Side-chain swaps in a minibinder against 6-phosphofructokinase

The binder covers a sheet of strands on the target, where hydrophobic side chains lie beside a cluster of arginines. The target is a gammaproteobacterial 6-phosphofructokinase, possibly a single domain of it. All structures and binding effects described here come from computation, not measurement.

Target sequence: MVESSGEQYRFVMPGARLSDDEFRQLEEKVLAIEPGALLVISGSLPPGISTQKLTALIASVQQRGIRCVVDSSGEALQAALEPGQLELVKPNQKELSALVNRALTQPDDVRTAAEELVRSGKALRVVVSLGPQGALARRQNRLCSRWFRRP

Starting binder sequence: SEEEDEVDEHNVKFEDDFSEAEIRMVRMILRVMRMLRRMRRILRAQGGSGFVLPAVMLDGSQENLFAQ

Structure prediction before any mutation:
């Protein structure tokens, strides 16, 4: 599909409904990925895959040292964030509003909501898509100063 | 998913202390996400149902950009 120097892409494209056995086969392929690799999870859950299965899969791959990045929406997005420590999540403003459970109506609200998401430990990095205005990227603070400490 | 959710990886405001290697990683990730979104649109136009595209990116070389 896409070829770039030194990179290899493999795609798993489930059908309209995914059986339990097909999901186990997907898990096997994903868990066989080299530790330290990035796993990009993009799109919606196929019918037959519960949010609990997505949460468990992400927790399992992260336990193996695989780093997860997520571009999803709705319940799938919330489920993907449950284990915490995602390498990156990419909500739009509507998705971000739902994640922090408040309206984002003021000029700084997007920036502040993105900060909240990284500070909570759900993701190390957040990229909020803003349509024609581009995107805003926030990351966890490395600074261990007097009021920005993390456990 | 809407086309407005696509991100031009060179039109990103990095608010915090992102390193140069980190910016390169984020831009690469966004490029992959845009590719995957476009692939889903093509598959839908060909009569597909708009499948989830769990993507695997084998990127041992990119780990060096973040670890070092």
């Amino acid at each position: 599909m896409v070829e770039s120097s030194g990179e290899q892409y493999r795609f798993v494209m489930p059908g309209a409904r995914l059986s339990d056995d097909e999901f186990r086969q997907l898990e096997e392929k994903v868990l066989a990925i080299e530790p330290g690799a990035l796993l990009v999870i993009s799109g919606s859950l196929p019918p037959g895959i519960s949010t609990q299965k997505l949460t468990a899969l992400i927790a399992s791959v992260q336990q193996r040292g695989i780093r997860c990045v997520v571009d999803s929406s709705g319940e799938a997005l919330q489920a993907a964030l449950e284990p915490g420590q995602l390498e990156l999540v990419k909500p739009n403003q509507k998705e971000l509003s739902a994640l922090v459970n408040r309206a984002l109506t003021q000029p700084d609200d997007v920036r502040t909501a993105a900060e909240e998401l990284v500070r909570s430990g759900k993701a190390l990095r957040v990229v909020v898509s803003l349509g024609p205005q581009g995107a805003l990227a926030r990351r966890q603070n490395r600074l261990c100063s007097r009021w920005f400490r993390r456990p | 998913s809407e086309e407005e959710d696509e991100v031009d990886e060179h039109n990103v405001k990095f608010e915090d202390d992102f390193s140069e290697a980190e910016i390169r990683m984020v831009r690469m990730i966004l490029r992959v996400m845009r590719m995957l979104r476009r692939m889903r649109r093509i598959l839908r136009a060909q009569g597909g149902s708009g499948f989830v595209l769990p993507a695997v990116m084998l990127d041992g070389s990119q780990e060096n950009l973040f670890a070092q």

The 68-residue binder lays a long helix across the sheet and pairs a strand with each edge. Each variant is compared with the parent sequence, meaning the best design up to that point, and its swaps are discarded unless stated otherwise. All swaps are in the binder.

Predicted affinity after P54L stands above that of the parent sequence. In the binder's second strand, Pro54 rests against target Val12, whereas Leu54 meets target Arg10 and forms a backbone hydrogen bond with target Val40. Proline lacks an amide hydrogen, so removing it probably lets the strand pair more fully. The pose also shifts, bringing binder Phe51 against target Met13. The swap is carried forward.

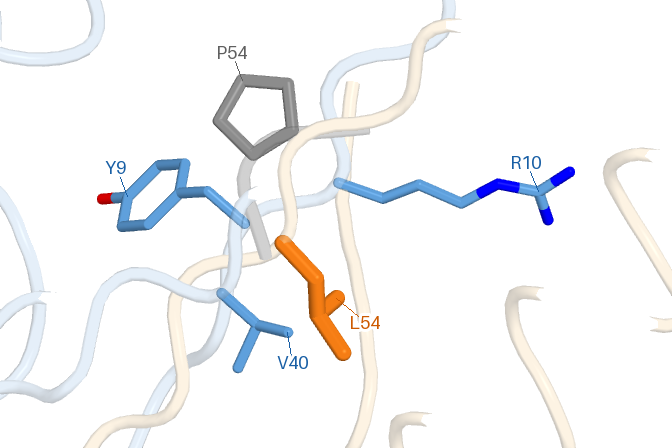
P54L near target Tyr9, Arg10 and Val40, with the old binder laid onto the new pose, the old side chain gray, the new one orange and target residues blue. The close-ups each come from a single predicted structure, whose polar contacts are dashed; the discussion ignores those that don't recur across predictions.

Modelling F66L with A67K against the target places the variant about level with the parent sequence. In the third strand, Phe66 contacts target Gln8 and Tyr9 and pairs its backbone with Tyr9 and Arg10, while Ala67 touches that same arginine. Neither replacement keeps a consistent contact, suggesting that this arrangement of the binder's tail contributes little.

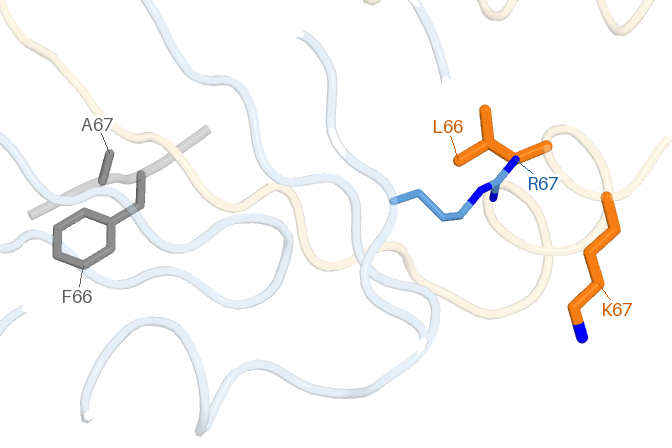
F66L and A67K with target Arg67, the old binder laid onto the new pose.

L30I with R40A, both in the binder's helix, has a roughly neutral predicted influence on binding. Leu30 lies against target Lys90 and Val127, but isoleucine only grazes the valine. Alanine gives up the hydrogen bond from Arg40 to target Ser42 and its contact with Gly43. New contacts, including binder Met33 with target Val70, may offset these losses.

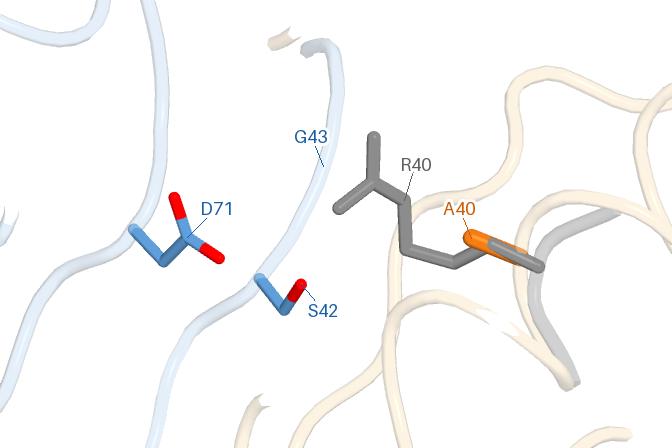
R40A beside target Ser42, Gly43 and Asp71.

Computed affinity after D16G and V26I stays close to that of the parent sequence. Glycine removes the loop salt bridge between binder Asp16 and target Arg138, along with a hydrogen bond to the Arg139 backbone. In the helix, the larger Ile26 keeps valine's contact with target Leu88 and also reaches Arg125. The effects may cancel, or both may be small.

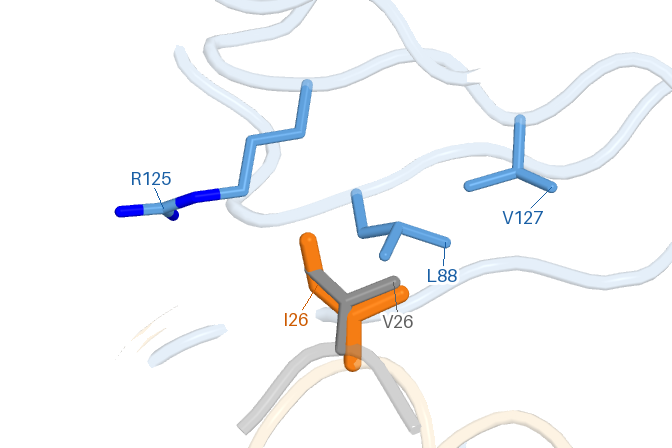
V26I beside target Leu88, Arg125 and Val127.

Evaluating R37A with D59E in the model puts the variant on a par with the parent sequence. Helix residue Arg37 forms a salt bridge with target Asp71 but also sits near the positive Lys90, so alanine plausibly removes an attraction and a repulsion together. In a binder loop, Glu59 lets go of target Ser5, which Asp59 touches.

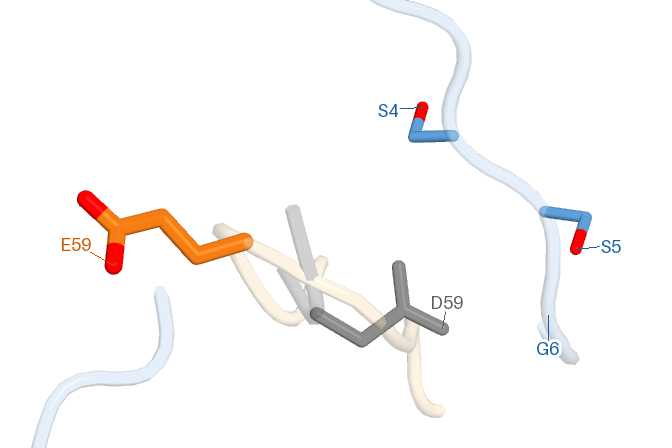
D59E near target Ser4, Ser5 and Gly6.

D5S with E22K is predicted to disfavor binding. Loop residue Asp5 hydrogen-bonds to target Lys90 and Asn92, and serine keeps neither bond. Helix residue Glu22 forms salt bridges with target Arg125 and Arg139, whereas lysine sets a positive charge beside Arg125. Charge reversal is a likely cause, although the two swaps cannot be separated here.

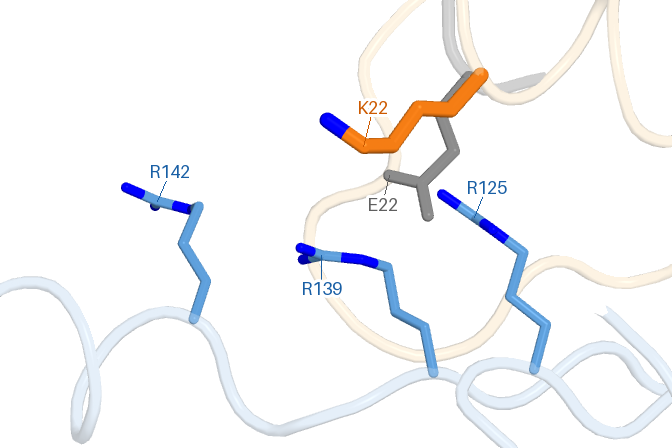
E22K facing target Arg125, Arg139 and Arg142.

Expected affinity after E6D is about level with that of the parent sequence. Neither glutamate nor aspartate holds a lasting contact with the target from this loop position. Shortening the side chain while keeping its charge appears to leave the interface undisturbed.

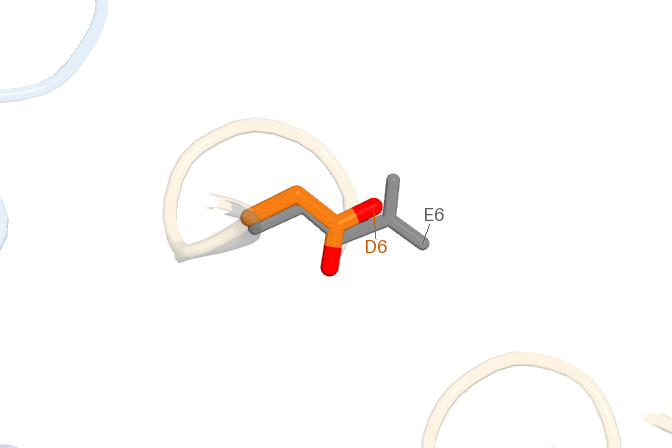
E6D, with no target residue close enough to be drawn.

Modelling F18Q against the target places it below the parent sequence. From the loop before the helix, the Phe18 ring nestles among target Arg125, Ala137, Arg138 and Arg139, while glutamine retains only Arg139. Binder Glu22 also stops lying against Arg125. Arginines offer flat guanidinium groups and long aliphatic stems, which probably suit an aromatic ring better than a flexible amide.

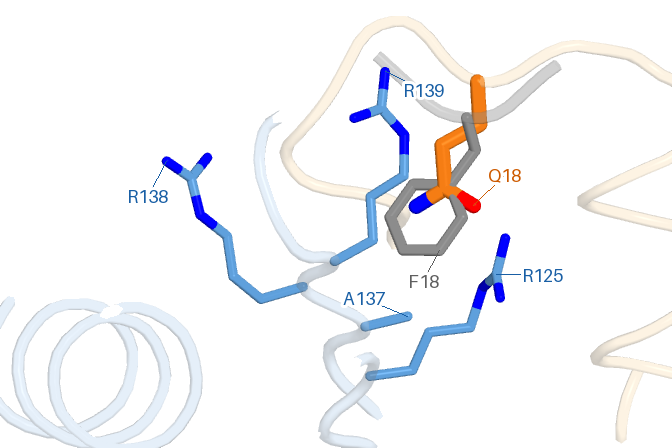
F18Q among target Arg125, Ala137, Arg138 and Arg139.

E4A, near the binder's amino terminus, has an essentially neutral computed influence on binding. Glutamate and alanine both merely brush target Gly131, so the acidic side chain seems to add little in this parent sequence.

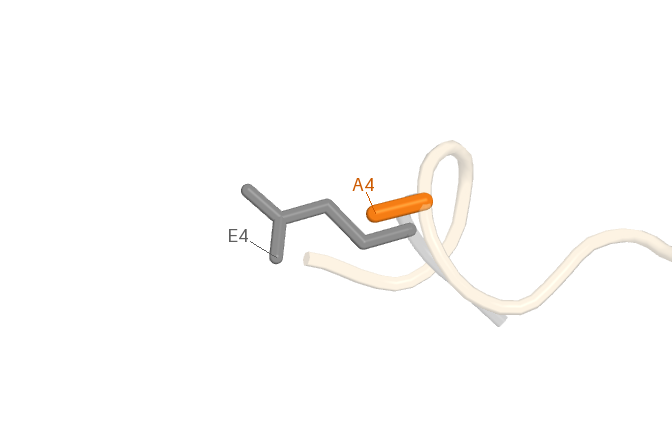
E4A, shown without target residues because none is near enough.

Predicted affinity after F14D and Q68N falls below that of the parent sequence. In the first strand, Phe14 covers target Ala137, whereas aspartate touches Leu136 and forms a salt bridge with Arg111. At the binder's far end, Asn68 loses the contact of Gln68 with target Arg10. The new ion pair may be a poor trade for hydrophobic cover, but either swap could be responsible.

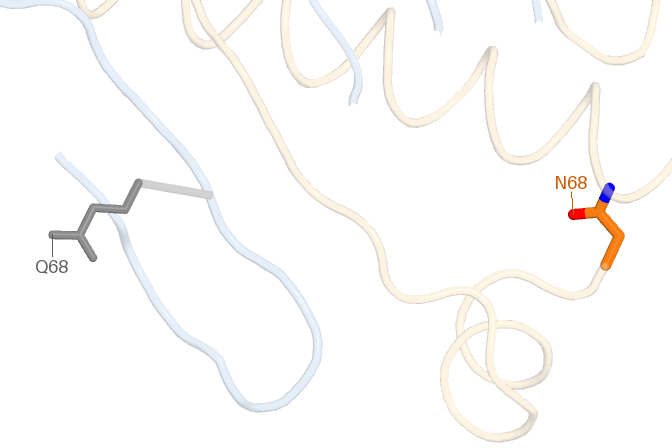
Q68N, with the old binder laid onto the new pose and no target residue close enough to be drawn.

Modelling L54N with E63Y against the target places the variant above the parent sequence. Asn54 keeps the backbone hydrogen bond to target Val40 but drops leucine's contact with Arg10. In the third strand, Tyr63 grazes target Tyr9, where glutamate has no regular partner. Binder Ser49 and Gly50 gain hydrogen bonds to the backbone of target Ser44, and binder Arg40 gains one to that of Asp71. Extended strand pairing may explain the improvement, though neither swap can be credited alone. Both are carried forward.

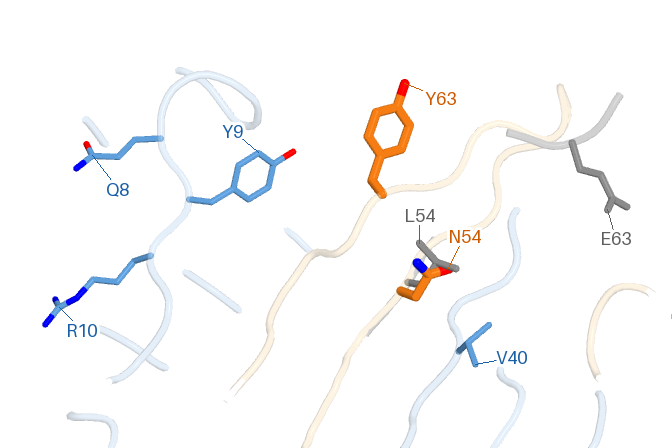
L54N and E63Y near target Gln8, Tyr9, Arg10 and Val40.

V52L with A55V, within the binder's second strand, has little predicted influence on binding. Position 52 keeps its backbone hydrogen bond with target Ser42, and position 55 still touches target Ile33. Slightly larger hydrophobic groups seem to fit, although nearby binder Met57 and Leu58 lose some contacts.

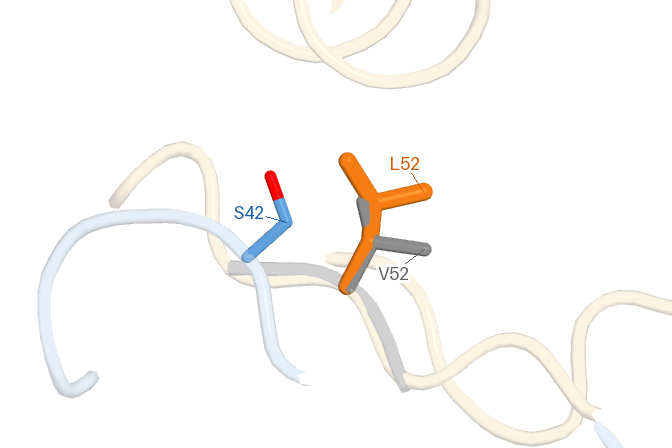
V52L beside target Ser42.

Computed affinity after E22P stands far below that of the parent sequence. Here Glu22 forms salt bridges with target Arg125, Arg139 and Arg142, and proline engages none of them. The bridge from binder Glu15 to target Arg111 also disappears. Losing the charge probably matters, and proline may additionally distort the helix.

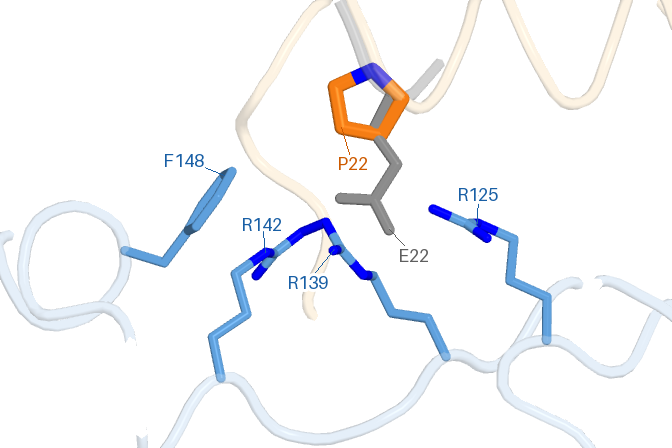
E22P near target Arg125, Arg139, Arg142 and Phe148.

Evaluating I29T in the model puts it far below the parent sequence. From the middle of the helix, Ile29 fills a hydrophobic patch made of target Leu38, Val69 and Leu88, while threonine reaches only Val69. A smaller side chain bearing a hydroxyl is presumably ill suited to these nonpolar surroundings.

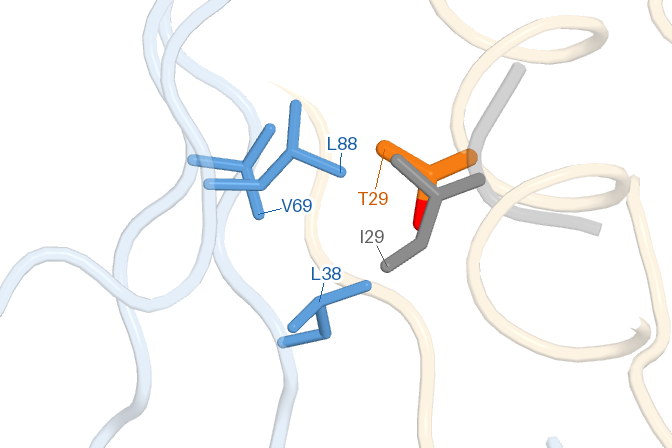
I29T against target Leu38, Val69 and Leu88.

F18I with L65F is predicted to disfavor binding strongly. Isoleucine gives up the ring's seat among the target arginines and only skims Arg139. In the third strand, Phe65 keeps leucine's contacts with target Lys29, Val30 and Ile33 and adds Leu26, but loses a backbone hydrogen bond to Lys29. The F18Q result points toward the missing ring, without excluding a cost from L65F.

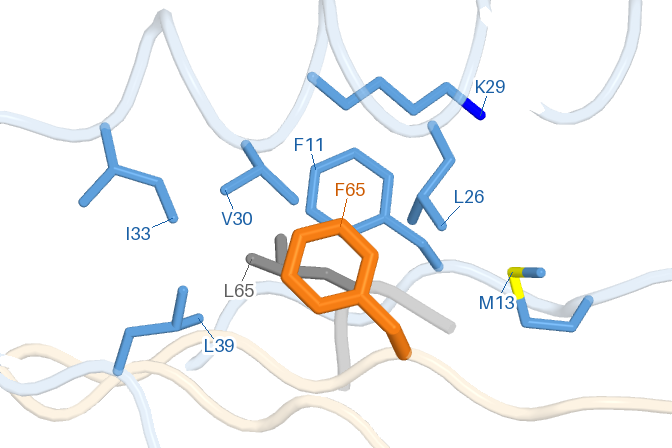
L65F near target Leu26, Lys29, Val30 and Ile33.

Expected affinity after M33I and L58P roughly matches that of the parent sequence. In the helix, Ile33 retains target Asp71 and Lys90 but not methionine's contacts with Val69 and Val70. In the loop after the second strand, Pro58 loses leucine's backbone hydrogen bond to target Glu34, still touches that residue, and trades Gly36 for Ala37. The lost contacts appear dispensable.

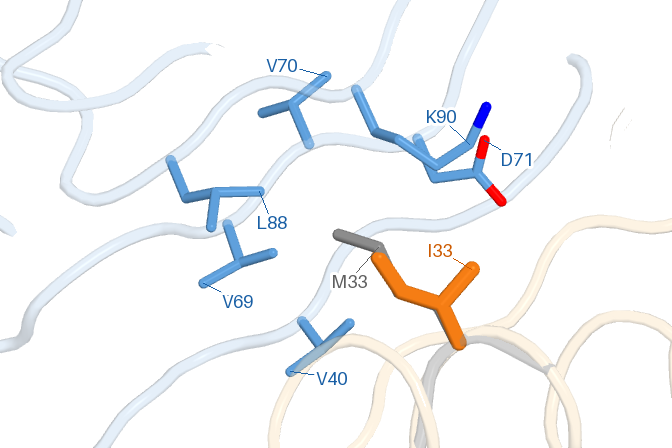
M33I near target Val69, Val70, Asp71 and Lys90.

Modelling I29L with R37A against the target places the variant about level with the parent sequence. Alanine again removes both the attraction to target Asp71 and the repulsion from Lys90. Leu29, like threonine before it, keeps only Val69 of the target patch, so contacts alone do not explain their different outcomes. Leucine's hydrophobic bulk and greater helix propensity may account for the difference.

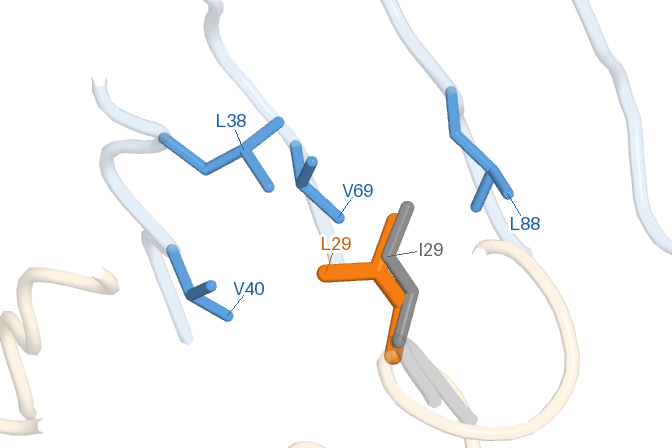
I29L beside target Leu38, Val40, Val69 and Leu88.

E4K with F51Y strongly disfavors binding in the prediction. Lys4 loses the backbone hydrogen bond that Glu4 now makes with target Gly131. In the second strand, Phe51 is enclosed by target Ile41, Gly43, Ser44, Leu45, Pro46 and Ile49, whereas tyrosine touches only Pro46 and Pro47. The pose shifts, and binder Arg40 parts from target Asp71. The pocket may have no room for a hydroxyl, although the charge reversal could also contribute.

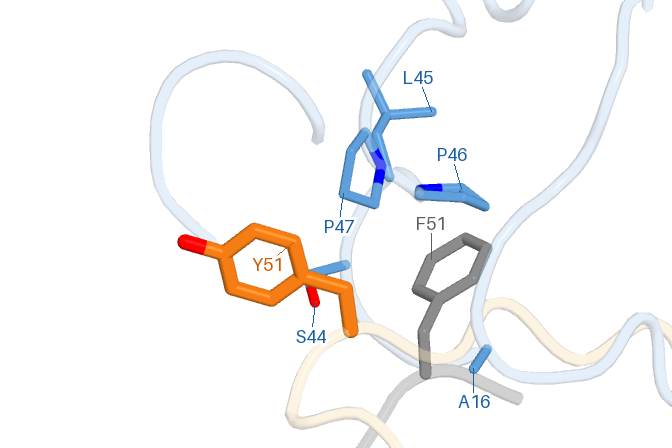
F51Y near target Ser44, Leu45, Pro46 and Pro47, with the old binder laid onto the new pose.

Predicted affinity after E22D and A67E lies far below that of the parent sequence. Asp22 keeps salt bridges with target Arg125 and Arg139, but no longer lies along their side chains or reaches Arg142. Glu67 loses alanine's faint contact with target Phe11 and Val12. Glutamate's length may matter at position 22 as well as its charge, though the added acid at position 67 could share the cost.

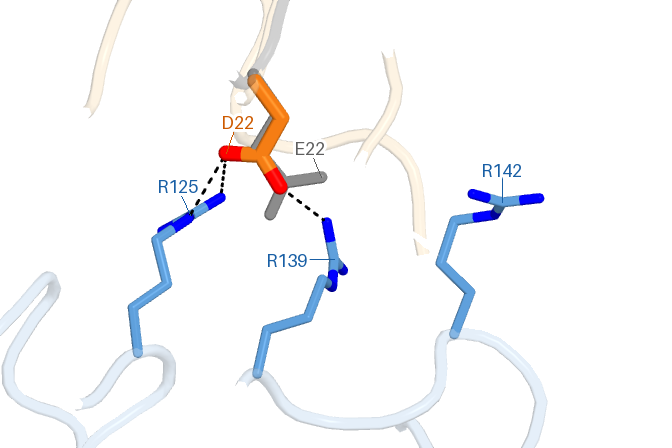
E22D facing target Arg125, Arg139 and Arg142.

The best design overall is the L54N and E63Y variant, which differs from the starting binder by P54N and E63Y. It is predicted to bind far better than the start, and its interface is modelled with confidence.

Final binder sequence: SEEEDEVDEHNVKFEDDFSEAEIRMVRMILRVMRMLRRMRRILRAQGGSGFVLNAVMLDGSQYNLFAQ

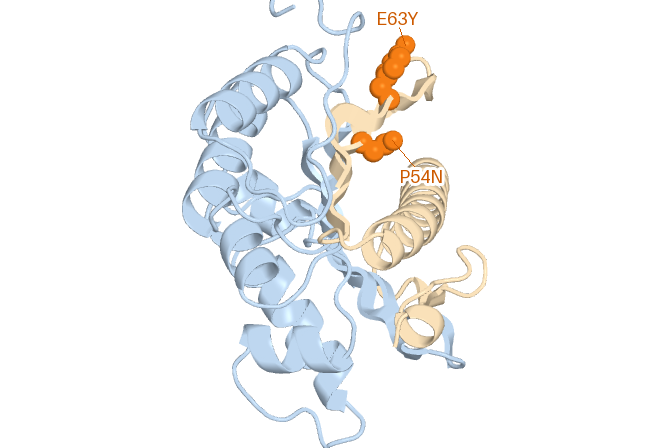
The whole final complex, with the target pale blue, the binder pale orange and the side chains that differ from the start as orange spheres.

Against this target, the predictions favor a binder that serves the arginine cluster, the hydrophobic face and the strand edges together. At target Arg125, Arg139 and Arg142, they favor glutamate at binder position 22, with an aromatic ring nearby at position 18. Over target Leu38, Val69 and Leu88, position 29 needs a bulky aliphatic group such as isoleucine or leucine. Along the target edge from Leu38 to Ser44, they favor continuous backbone pairing, with a residue at position 54 that can donate a backbone hydrogen bond. Paired swaps give weaker support for keeping phenylalanine at positions 14 and 51 and for including tyrosine at position 63.

Binder positions 6, 37, 52 and 55 appear tolerant of the swaps tried, and a salt bridge like that of Arg37 need not be valuable. The predictions argue against proline at positions 22 and 54, small polar groups at position 29 and loss of the ring at position 18. More tentatively, they advise against lysine or the shorter aspartate at position 22, and against a hydroxyl on the ring at position 51.